# Fitting a nanobody to the ATP synthase gamma subunit

The starting design is a 124-residue nanobody that has no well-defined modelled position on its target, the mitochondrial ATP synthase subunit gamma (ATPC) of Arabidopsis thaliana. All structures and outcomes here are computed, so they are plausible expectations that no experiment has checked.

Target sequence: ISTQVVRNRMKSVKNIQKITKAMKMVAASKLRAVQGRAENSRGLWQPFTALLGDNPSIDVKKSVVVTLSSDKGLCGGINSTVVKVSRALYKLNAGPEKEVQFVIVGEKAKAIMFRDSKNDIVLSVTELNKNPLNYAQVSVLADDILKNVEFDALRIVYNKFHSVVAFLPTVSTVLSPEIIEKESEIGGKLGELDSYEIEGGETKGEILQNLAEFQFSCVMFNAVLENACSEMGARMSAMDSSSRNAGEMLDRLTLTYNRTRQASITTELIEIISGASALEAAK

Starting nanobody: EVQLVESGGGVVQPGRSLRLSCAASGFTFSDYGMHWVRQAPGKGLEWIGNIYYSGSTFYNPSLKSLVTISRDDSTNTLYLQMNSLRAEDTAIYYCARLPKYYSWSGTRYSFDYWGKGTLVTVSS

A model of the two together, with the target as the first chain:
């Protein structure tokens, strides 16, 4: 092995280390920008979710699975995980007289699911994270979903952020106002709401519709922020591992370079071997 | 090719009713939810409501008592019934379909498929 071959390998590995380290830092910066907002959005409507229902086991005729994924790769398993959970939800909820449809957010889940689930995809949106996310933008997306997709239960699949080394696949369920009212009659949680008199011109149905729409917007906002955090955290971890592996390889190549130089191995012998190999390949 | 063609616009007196039609072609109409939107002179787009492929409807709360959306899947036609028309209902009325696959642009009503619109003028 010539000292020039080892030096060229060292240069390539050093460039990879530099690039992955920079990508880690960009992901870290993006994570810091969004993490506090994701954590602050977690509890916004939890009491109303407890009242209105977040029940993944409820048996309904029309389920819609909202699969949140990233537009860019190199973020570990966050995208394959939400696809796996989404497919499991399909299997659990599909059947005779039961319909399951997908709403897909993000290019990566779309690419995976388009191959075998295309006919069940009712809506697919990409590049949501192209601009900084805010509640107004996510609420417009949520509104588009509500206006184009009819459902009894929406099941939002995302990766809840725990740390740069951990994310938790999570399903949040939002029920239609019709299903919420039906569950109330059977002794569901909404019975306590009926004990309060509703004053003004609004009907119970209109109030439930407004509450369910607001619940969905809040859950979507949190889910999108959580998934963005998990993406950045997973990308940081992937880039850290790649940079560390490049650093270890650089250390080994440095040792090889120094050993080759000290051993005074003749360049002529290496050239003779390389020439024989090139002549052999030309056959 | 997807085409949406609105008709039924014109000049009407305040307090009267008007029914608009939207003829759809180039896609399986019965598989899609359809929307009505309007644009008053000098104003932005205002969503009126939609009708799901099942026939269920969902309306802009400010217009709910004034409008009814229906569909006839046998003729591929979407309808907007407007009652008790007021001068502020003067606008170009569009039917629209949201694309099944799209890139998020940050704007509401990212419809790929629009009609050319039909003008409704409410005046004495």
């Amino acid at each position: 092995i010539s000292t020039q071959v080892v030096r060229n390998r060292m240069k390539s590995v050093k460039n990879i280390q530099k690039i992955t380290k920079a990508m880690k830092m960009v992901a870290a910066s993006k994570l810091r920008a969004v993490q506090g907002r994701a954590e602050n959005s977690r509890g916004l409507w939890q009491p109303f979710t407890a009242l209105l229902g977040d029940n993944p086991s409820i048996d309904v005729k029309k389920s819609v699975v909202v699969t949140l994924s990233s537009d860019k790769g190199l973020c570990g398993g966050i995208n394959s995980t939400v696809v796996k959970v989404s497919r499991a939800l399909y299997k659990l909820n599909a059947g005779p007289e039961k319909e399951v449809q997908f709403v897909i957010v993000g290019e990566k889940a779309k690419a995976i699911m388009f191959r075998d689930s295309k006919n069940d995809i009712v809506l697919s949106v990409t590049e949501l994270n192209k601009n900084p996310l805010n509640y107004a933008q996510v609420s417009v997306l949520a509104d588009d979903i509500l206006k184009n997709v009819e459902f009894d239960a929406l099941r939002i699949v995302y990766n809840k952020f725990h740390s740069v080394v951990a994310f938790l696949p999570t399903v949040s369920t939002v029920l239609s106002p019709e299903i919420i009212e039906k569950e109330s009659e059977i002794g569901g949680k909404l019975g306590e709401l009926d004990s309060y008199e509703i004053e003004g011109g609004e009907t119970k149905g209109e109030i439930l519709q407004n509450l369910a729409e607001f619940q969905f917007s809040c859950v979507m906002f949190n889910a999108v922020l959580e998934n963005a955090c998990s993406e950045m955290g997973a990308r940081m971890s992937a880039m850290d591992s790649s940079s560390r592996n490049a650093g270890e390889m650089l250390d080994r190549l440095t040792l090889t370079y120094n050993r080759t130089r000290q051993a005074s191995i003749t360049t002529e012998l290496i050239e003779i071997i390389s020439g024989a190999s090139a002549l052999e390949a030309a056959k | 090719e997807v085409q949406l063609v609105e008709s039924g616009g014109g000049v009407v007196q305040p307090g009267r009713s008007l029914r608009l039609s939207c003829a759809a072609s180039g896609f399986t109409f019965s598989d899609y939810g359809m929307h009505w939107v309007r644009q008053a002179p000098g104003k932005g787009l205002e969503w009126i409501g939609n009708i799901y492929y099942s026939g269920s409807t969902f309306y802009n709360p400010s217009l709910k008592s004034l409008v009814t959306i229906s569909r006839d899947d046998s003729t591929n036609t979407l309808y907007l019934q407007m009652n008790s028309l007021r001068a502020e209902d003067t606008a170009i009325y569009y039917c629209a379909r949201l694309p099944k696959y799209y890139s998020w642009s940050g704007t509401r009503y990212s419809f790929d498929y629009w009609g050319k619109g039909t003008l409704v003028t409410v005046s004495s």

Residues are numbered sequentially along each chain, without an antibody numbering scheme. Mutations are always in the binder, and target residues are identified as such.

## The three CDR loops

Step 1 combines G33→A + T107→P + Y109→L and gives a poorer predicted binder than the start. It adds a methyl group in CDR1 and, in CDR3, restricts the backbone and removes an aromatic ring. Neither design docks convincingly, so contacts cannot explain the decline.

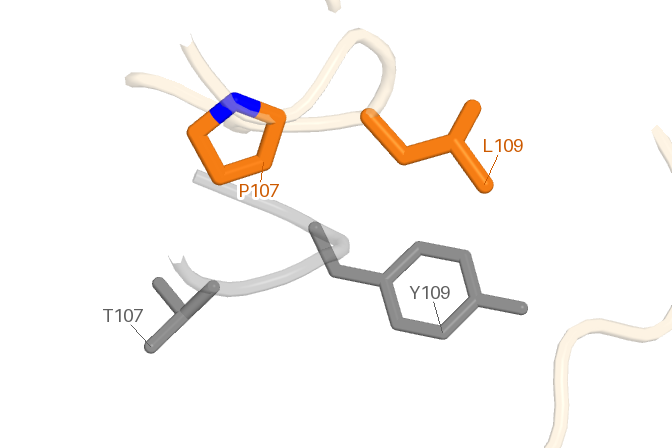
Y109→L and T107→P are overlaid with old side chains gray and new ones orange; target residues, blue in these close-ups, are too distant to appear here. Only one of the repeated predictions is pictured each time, with dashes for its possible hydrogen bonds; only those that persist from model to model count as bonds in the text.

Step 2, Y53→N + R108→K, leaves predicted binding about the same. The variant does take up a definite position, with N53 grazing target K147 and N148, and K108 grazing target V140. Such light contacts probably offer little, and the starting design is retained.

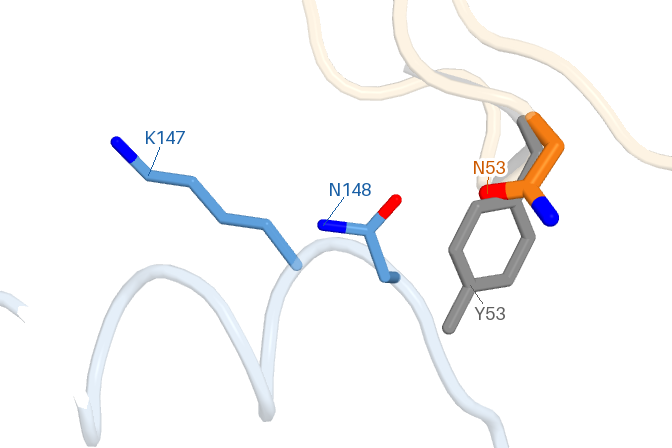
Y53→N is shown beside target K147 and N148, with the old binder laid onto the new pose.

In step 3, G33→A + P99→S + Y109→L makes a poorer predicted binder. Replacing proline may loosen CDR3, but there is no reliable interface against which to check that idea. The mutations are dropped.

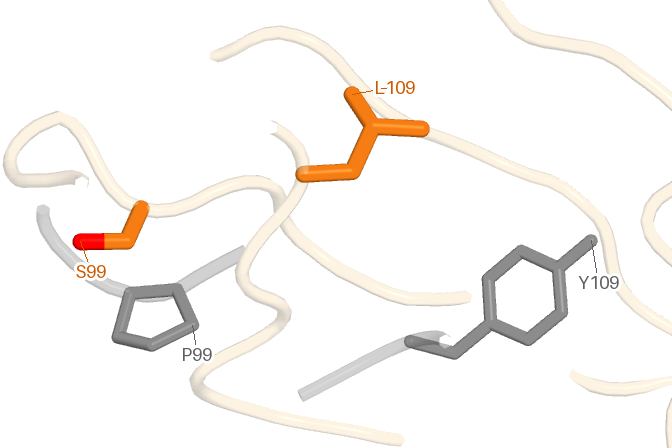
Y109→L and P99→S are overlaid, with no target residue close enough to draw.

Step 4 tries G33→A + N50→Y + Y109→L, and this better predicted binder becomes the best design so far. The nanobody now settles on the target. L109 rests against target D144 and hydrogen-bonds to it through its own backbone, Y50 brushes target residues K147 to E150, and A33 makes no lasting contact. The mutations at 33 and 109 also appear in steps 1 and 3, so the difference may lie in adding Y50 or in sparing P99 and T107.

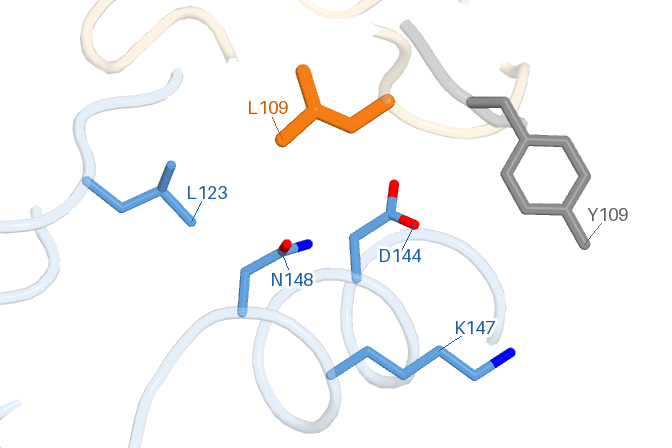
Y109→L is shown with target L123, D144, K147 and N148.

## Position 50 and the target helix

Step 5, Y50→N + T107→S + L109→I, yields a far poorer predicted binder and is discarded. The defined pose disappears, including the contact between position 109 and target D144. Isoleucine branches closer to the backbone than leucine and might disturb the loop, although any of the three mutations could contribute.

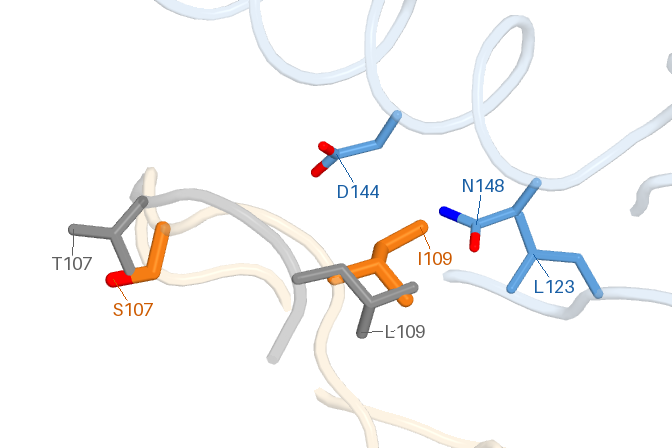
L109→I and T107→S appear with target L123, D144 and N148.

With D31→S + Y50→N + S103→T, step 6 is neither a better nor a poorer predicted binder. N50 gains a hydrogen bond to the backbone of target K147, while binder Y52 loses one to the backbone of target E150. Position 31 gives up a faint contact with target N119, and position 103 remains marginal. The gains and losses seem to cancel, and the step 4 design stays.

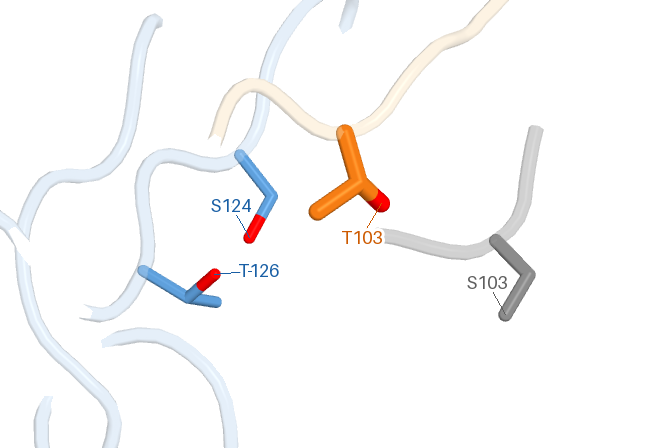
S103→T is overlaid beside target S124 and T126.

Step 7 introduces Y50→N + R97→K + K100→R and is a much poorer predicted binder, so it is set aside. Beforehand, K100 hydrogen-bonds to the backbone of target I121, lies against target V122 and pairs backbones with target S124, whereas R97 has no steady contact. Afterward, the nanobody cannot be placed reliably. Since step 6 tolerates N50, the two CDR3 swaps are the likelier cause, even though both preserve charge.

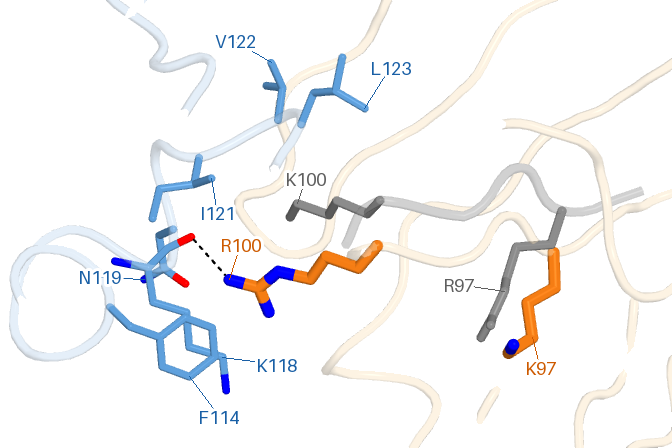
K100→R and R97→K are shown with target residues including I121, V122 and L123.

A better predicted binder comes from step 8, A33→T + Y50→N + L98→I, and all three mutations carry forward. Unlike alanine, T33 nestles against target N148 and hydrogen-bonds to its backbone. N50 bonds to the backbone of target K147, and I98 keeps leucine's packing against target N148.

Nearby, binder H35 gains a hydrogen bond to target N148, framework W47 meets target K147, and binder Y52 moves its bond from the backbone of target E150 to that of L146. This network at the helix end apparently outweighs what binder R108 loses: packing against target D143 and a salt bridge with target D144.

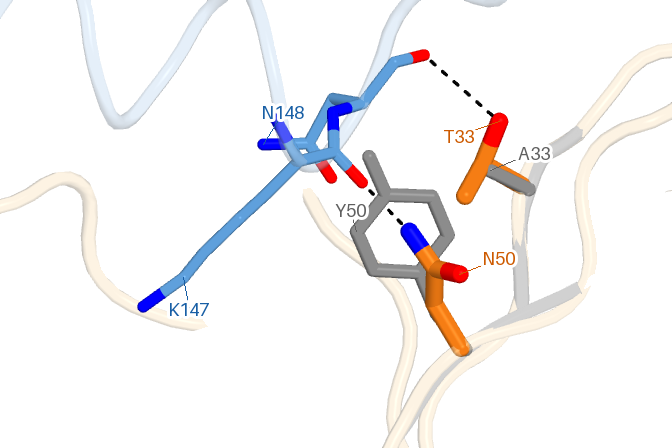
Y50→N and A33→T are overlaid beside target K147 and N148.

## Around target D144 and N148

Step 9, T33→S + I98→Y, is about as good a predicted binder as the step 8 design, which stays. The ring of Y98 reaches target L123 and D144 as well as N148. However, S33, lacking threonine's methyl group, only skims target N148, and binder L109 loses its backbone bond to target D144. The wider packing may simply offset these losses.

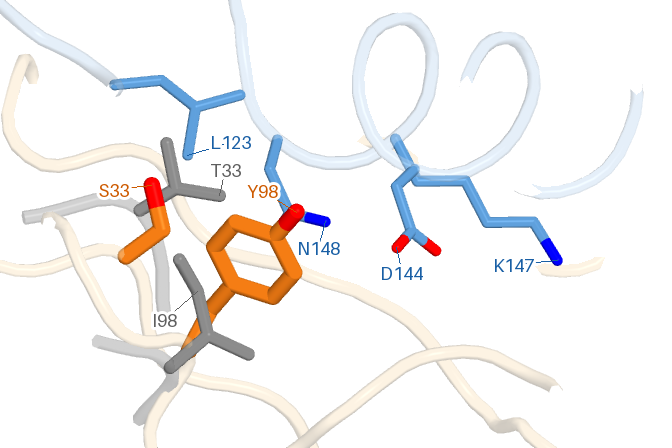
I98→Y and T33→S appear with target L123, D144, K147 and N148.

In step 10, Y32→H + T33→S + Y113→V produces a far poorer predicted binder and is rejected. No dependable pose remains. Of the original residues, only T33 steadily contacts the target, yet serine is tolerated there in step 9. One or both tyrosines may therefore support the binder's own loop structure.

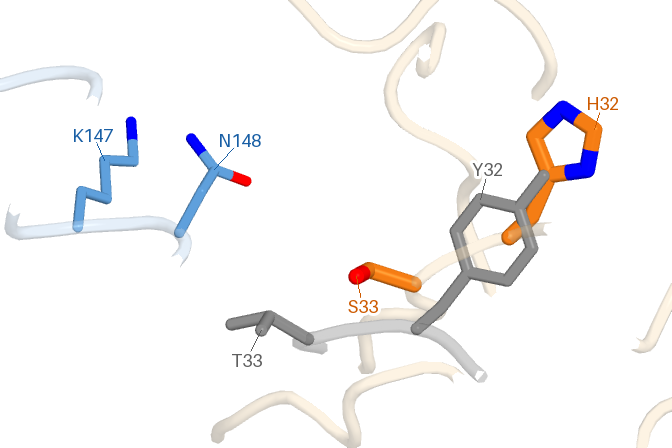
T33→S and Y32→H are shown with target K147 and N148.

Step 11 makes the single mutation L109→W, giving a better predicted binder that becomes the best design so far. Leucine's packing and backbone hydrogen bond with target D144 vanish, and tryptophan forms no steady contact in their place. The gain belongs to this mutation, but the contacts do not explain it.

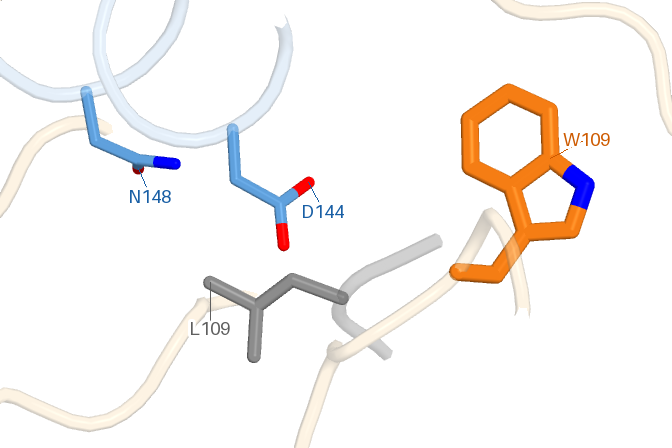
L109→W is shown with target D144 and N148.

Predicted binding hardly moves in step 12, T33→S + I98→F + W109→L. F98 spreads across target L123, D144 and N148, while S33 touches and hydrogen-bonds to target N148. L109 regains its backbone bond to target D144, and binder Y53 gains packing against target Q101. These additions may compensate for undoing step 11, whose design remains in place.

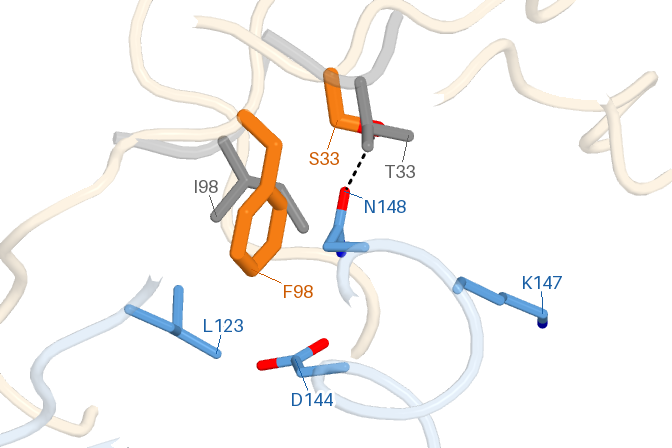
I98→F and T33→S appear beside target L123, D144, K147 and N148.

## CDR3 and its neighboring loops

Step 13, Y102→I + S105→Y + G106→Y + R108→Y, is a far poorer predicted binder and is not kept. Y102 had packed against target L123 and V125, paired backbones with target S124 and T126, and hydrogen-bonded to target D144. The backbone of G106 had bonded to target Q137. The variant has no clear pose, despite removing the like-charge encounter between binder R108 and target K147. Losing Y102 and crowding the loop with new rings are both plausible causes.

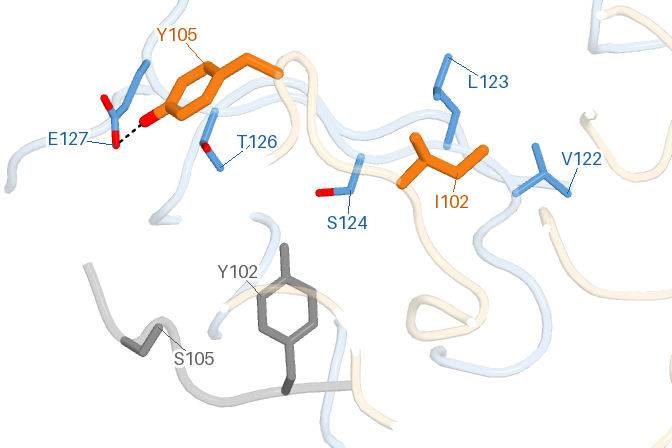
Y102→I and S105→Y are overlaid with target V122, L123, S124, T126 and E127.

Step 14 tests T33→W + I98→L + W109→L, also a much poorer predicted binder that is dropped. The pose dissolves, taking with it the contacts of positions 33 and 98 with target N148. Both leucines occur in the docked design of step 4, so suspicion falls mainly on W33, which is probably too large for threonine's place.

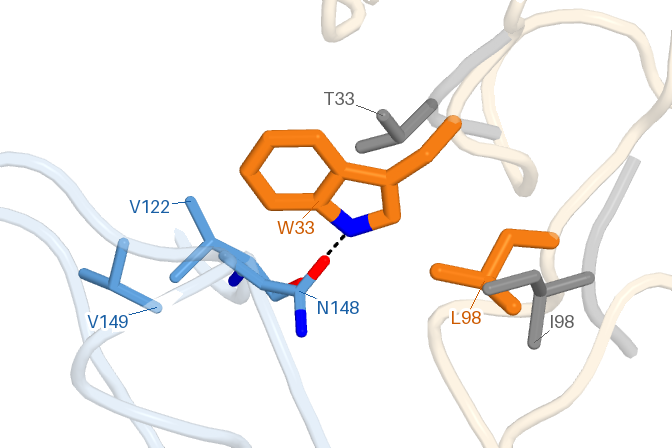
T33→W and I98→L are overlaid with target V122, N148 and V149.

In step 15, H35→W + S54→R + S105→L + T107→V gives a far poorer predicted binder, and the pose shifts. R54 exchanges serine's hydrogen bond to target E150 for bonds to the backbone of target L146 and V149, plus nearby packing. L105 reaches target E127 and K130, while V107 has no steady contact.

Meanwhile, W35 loses histidine's hold on target K147 and N148, binder W47 leaves target K147, and binder T33 trades its packing and backbone bond at target N148 for a different hydrogen bond. The new contacts seem unable to replace that network, and the step 11 design stands.

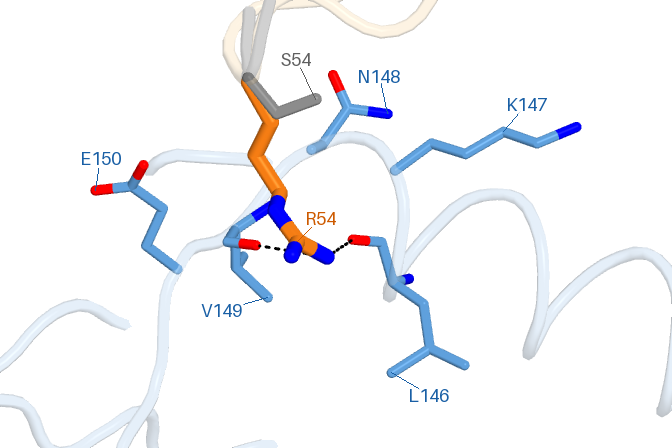
S54→R is overlaid beside target L146, K147, N148, V149 and E150.

## CDR2 and the flanks of CDR3

Step 16, Y53→H + I98→F + W109→E + S110→P, is a slightly better predicted binder and carries forward. F98 extends the packing from target N148 to L123 and D144. H53 only grazes target E99 and Q101, where tyrosine had bonded to target Q101 and leaned on V122. P110 loses serine's bond to target D144, and position 109 still lacks a steady partner. Aromatic packing or a stiffer loop might account for the small gain, but neither is tested alone.

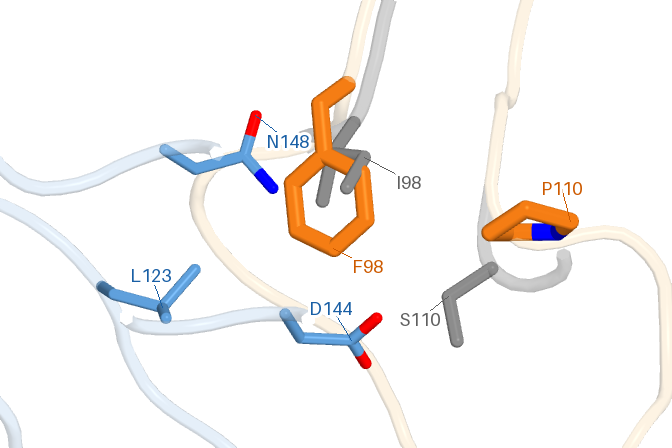
I98→F and S110→P are shown with target L123, D144 and N148.

Step 17, F58→R, is an equally good predicted binder, or nearly so, and is not adopted. Phenylalanine lies against target K147 and Q209, whereas arginine bonds to the backbone of target L146 and forms a salt bridge with target E213. Binder R108 gains packing against target V140, and binder H35 loses it against target K147. The polar contacts appear to be worth about as much as the packing they replace.

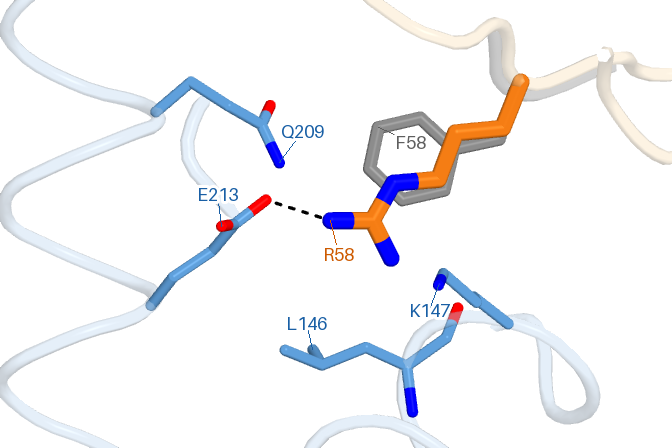
F58→R is shown with target L146, K147, Q209 and E213.

## The whole interface

The best design overall comes from step 16 and differs from the start by G33→T + Y53→H + L98→F + Y109→E + S110→P. It is a far better predicted binder than the start, although confidence in its modelled interface is only moderate.

Final nanobody: EVQLVESGGGVVQPGRSLRLSCAASGFTFSDYTMHWVRQAPGKGLEWIGNIYHSGSTFYNPSLKSLVTISRDDSTNTLYLQMNSLRAEDTAIYYCARFPKYYSWSGTREPFDYWGKGTLVTVSS

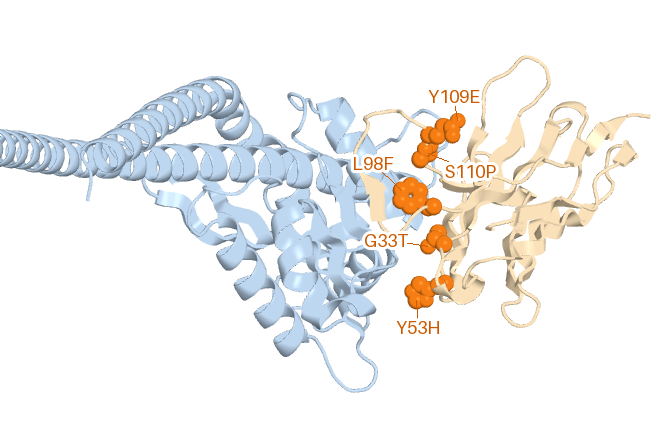
The final complex shows the target in pale blue and the binder in pale orange, with side chains that differ from the start as orange spheres.

The predictions favor a binder that holds two adjoining surfaces. One is the target's helix end and following loop, from D144 to E150. Compact polar side chains suit it: binder T33, H35 and N50 hydrogen-bond to target K147 or N148, and binder S54 and S56 to target E150. The binder's aromatic W47, Y52 and F58 pack around them, with arginine an acceptable alternative at 58.

The other is the target strand from L123 to T126. Binder K100, Y102 and W104 pair with its backbone, and S103 adds a hydrogen bond. Large rings cover the nearby hydrophobic surface: Y101 meets target F114, Y102 meets target L123 and V125, and W104 meets target V125, L128, V140 and L141. An aromatic residue at binder position 98 bridges strand and helix, though its separate benefit is unproven.

The predictions disfavor combinations that put tryptophan at binder position 33 or 35, replace K100 or Y102, crowd the CDR3 tip, or remove Y32 and Y113. They favor keeping the polar network and the strand pairing together over simply adding contacts.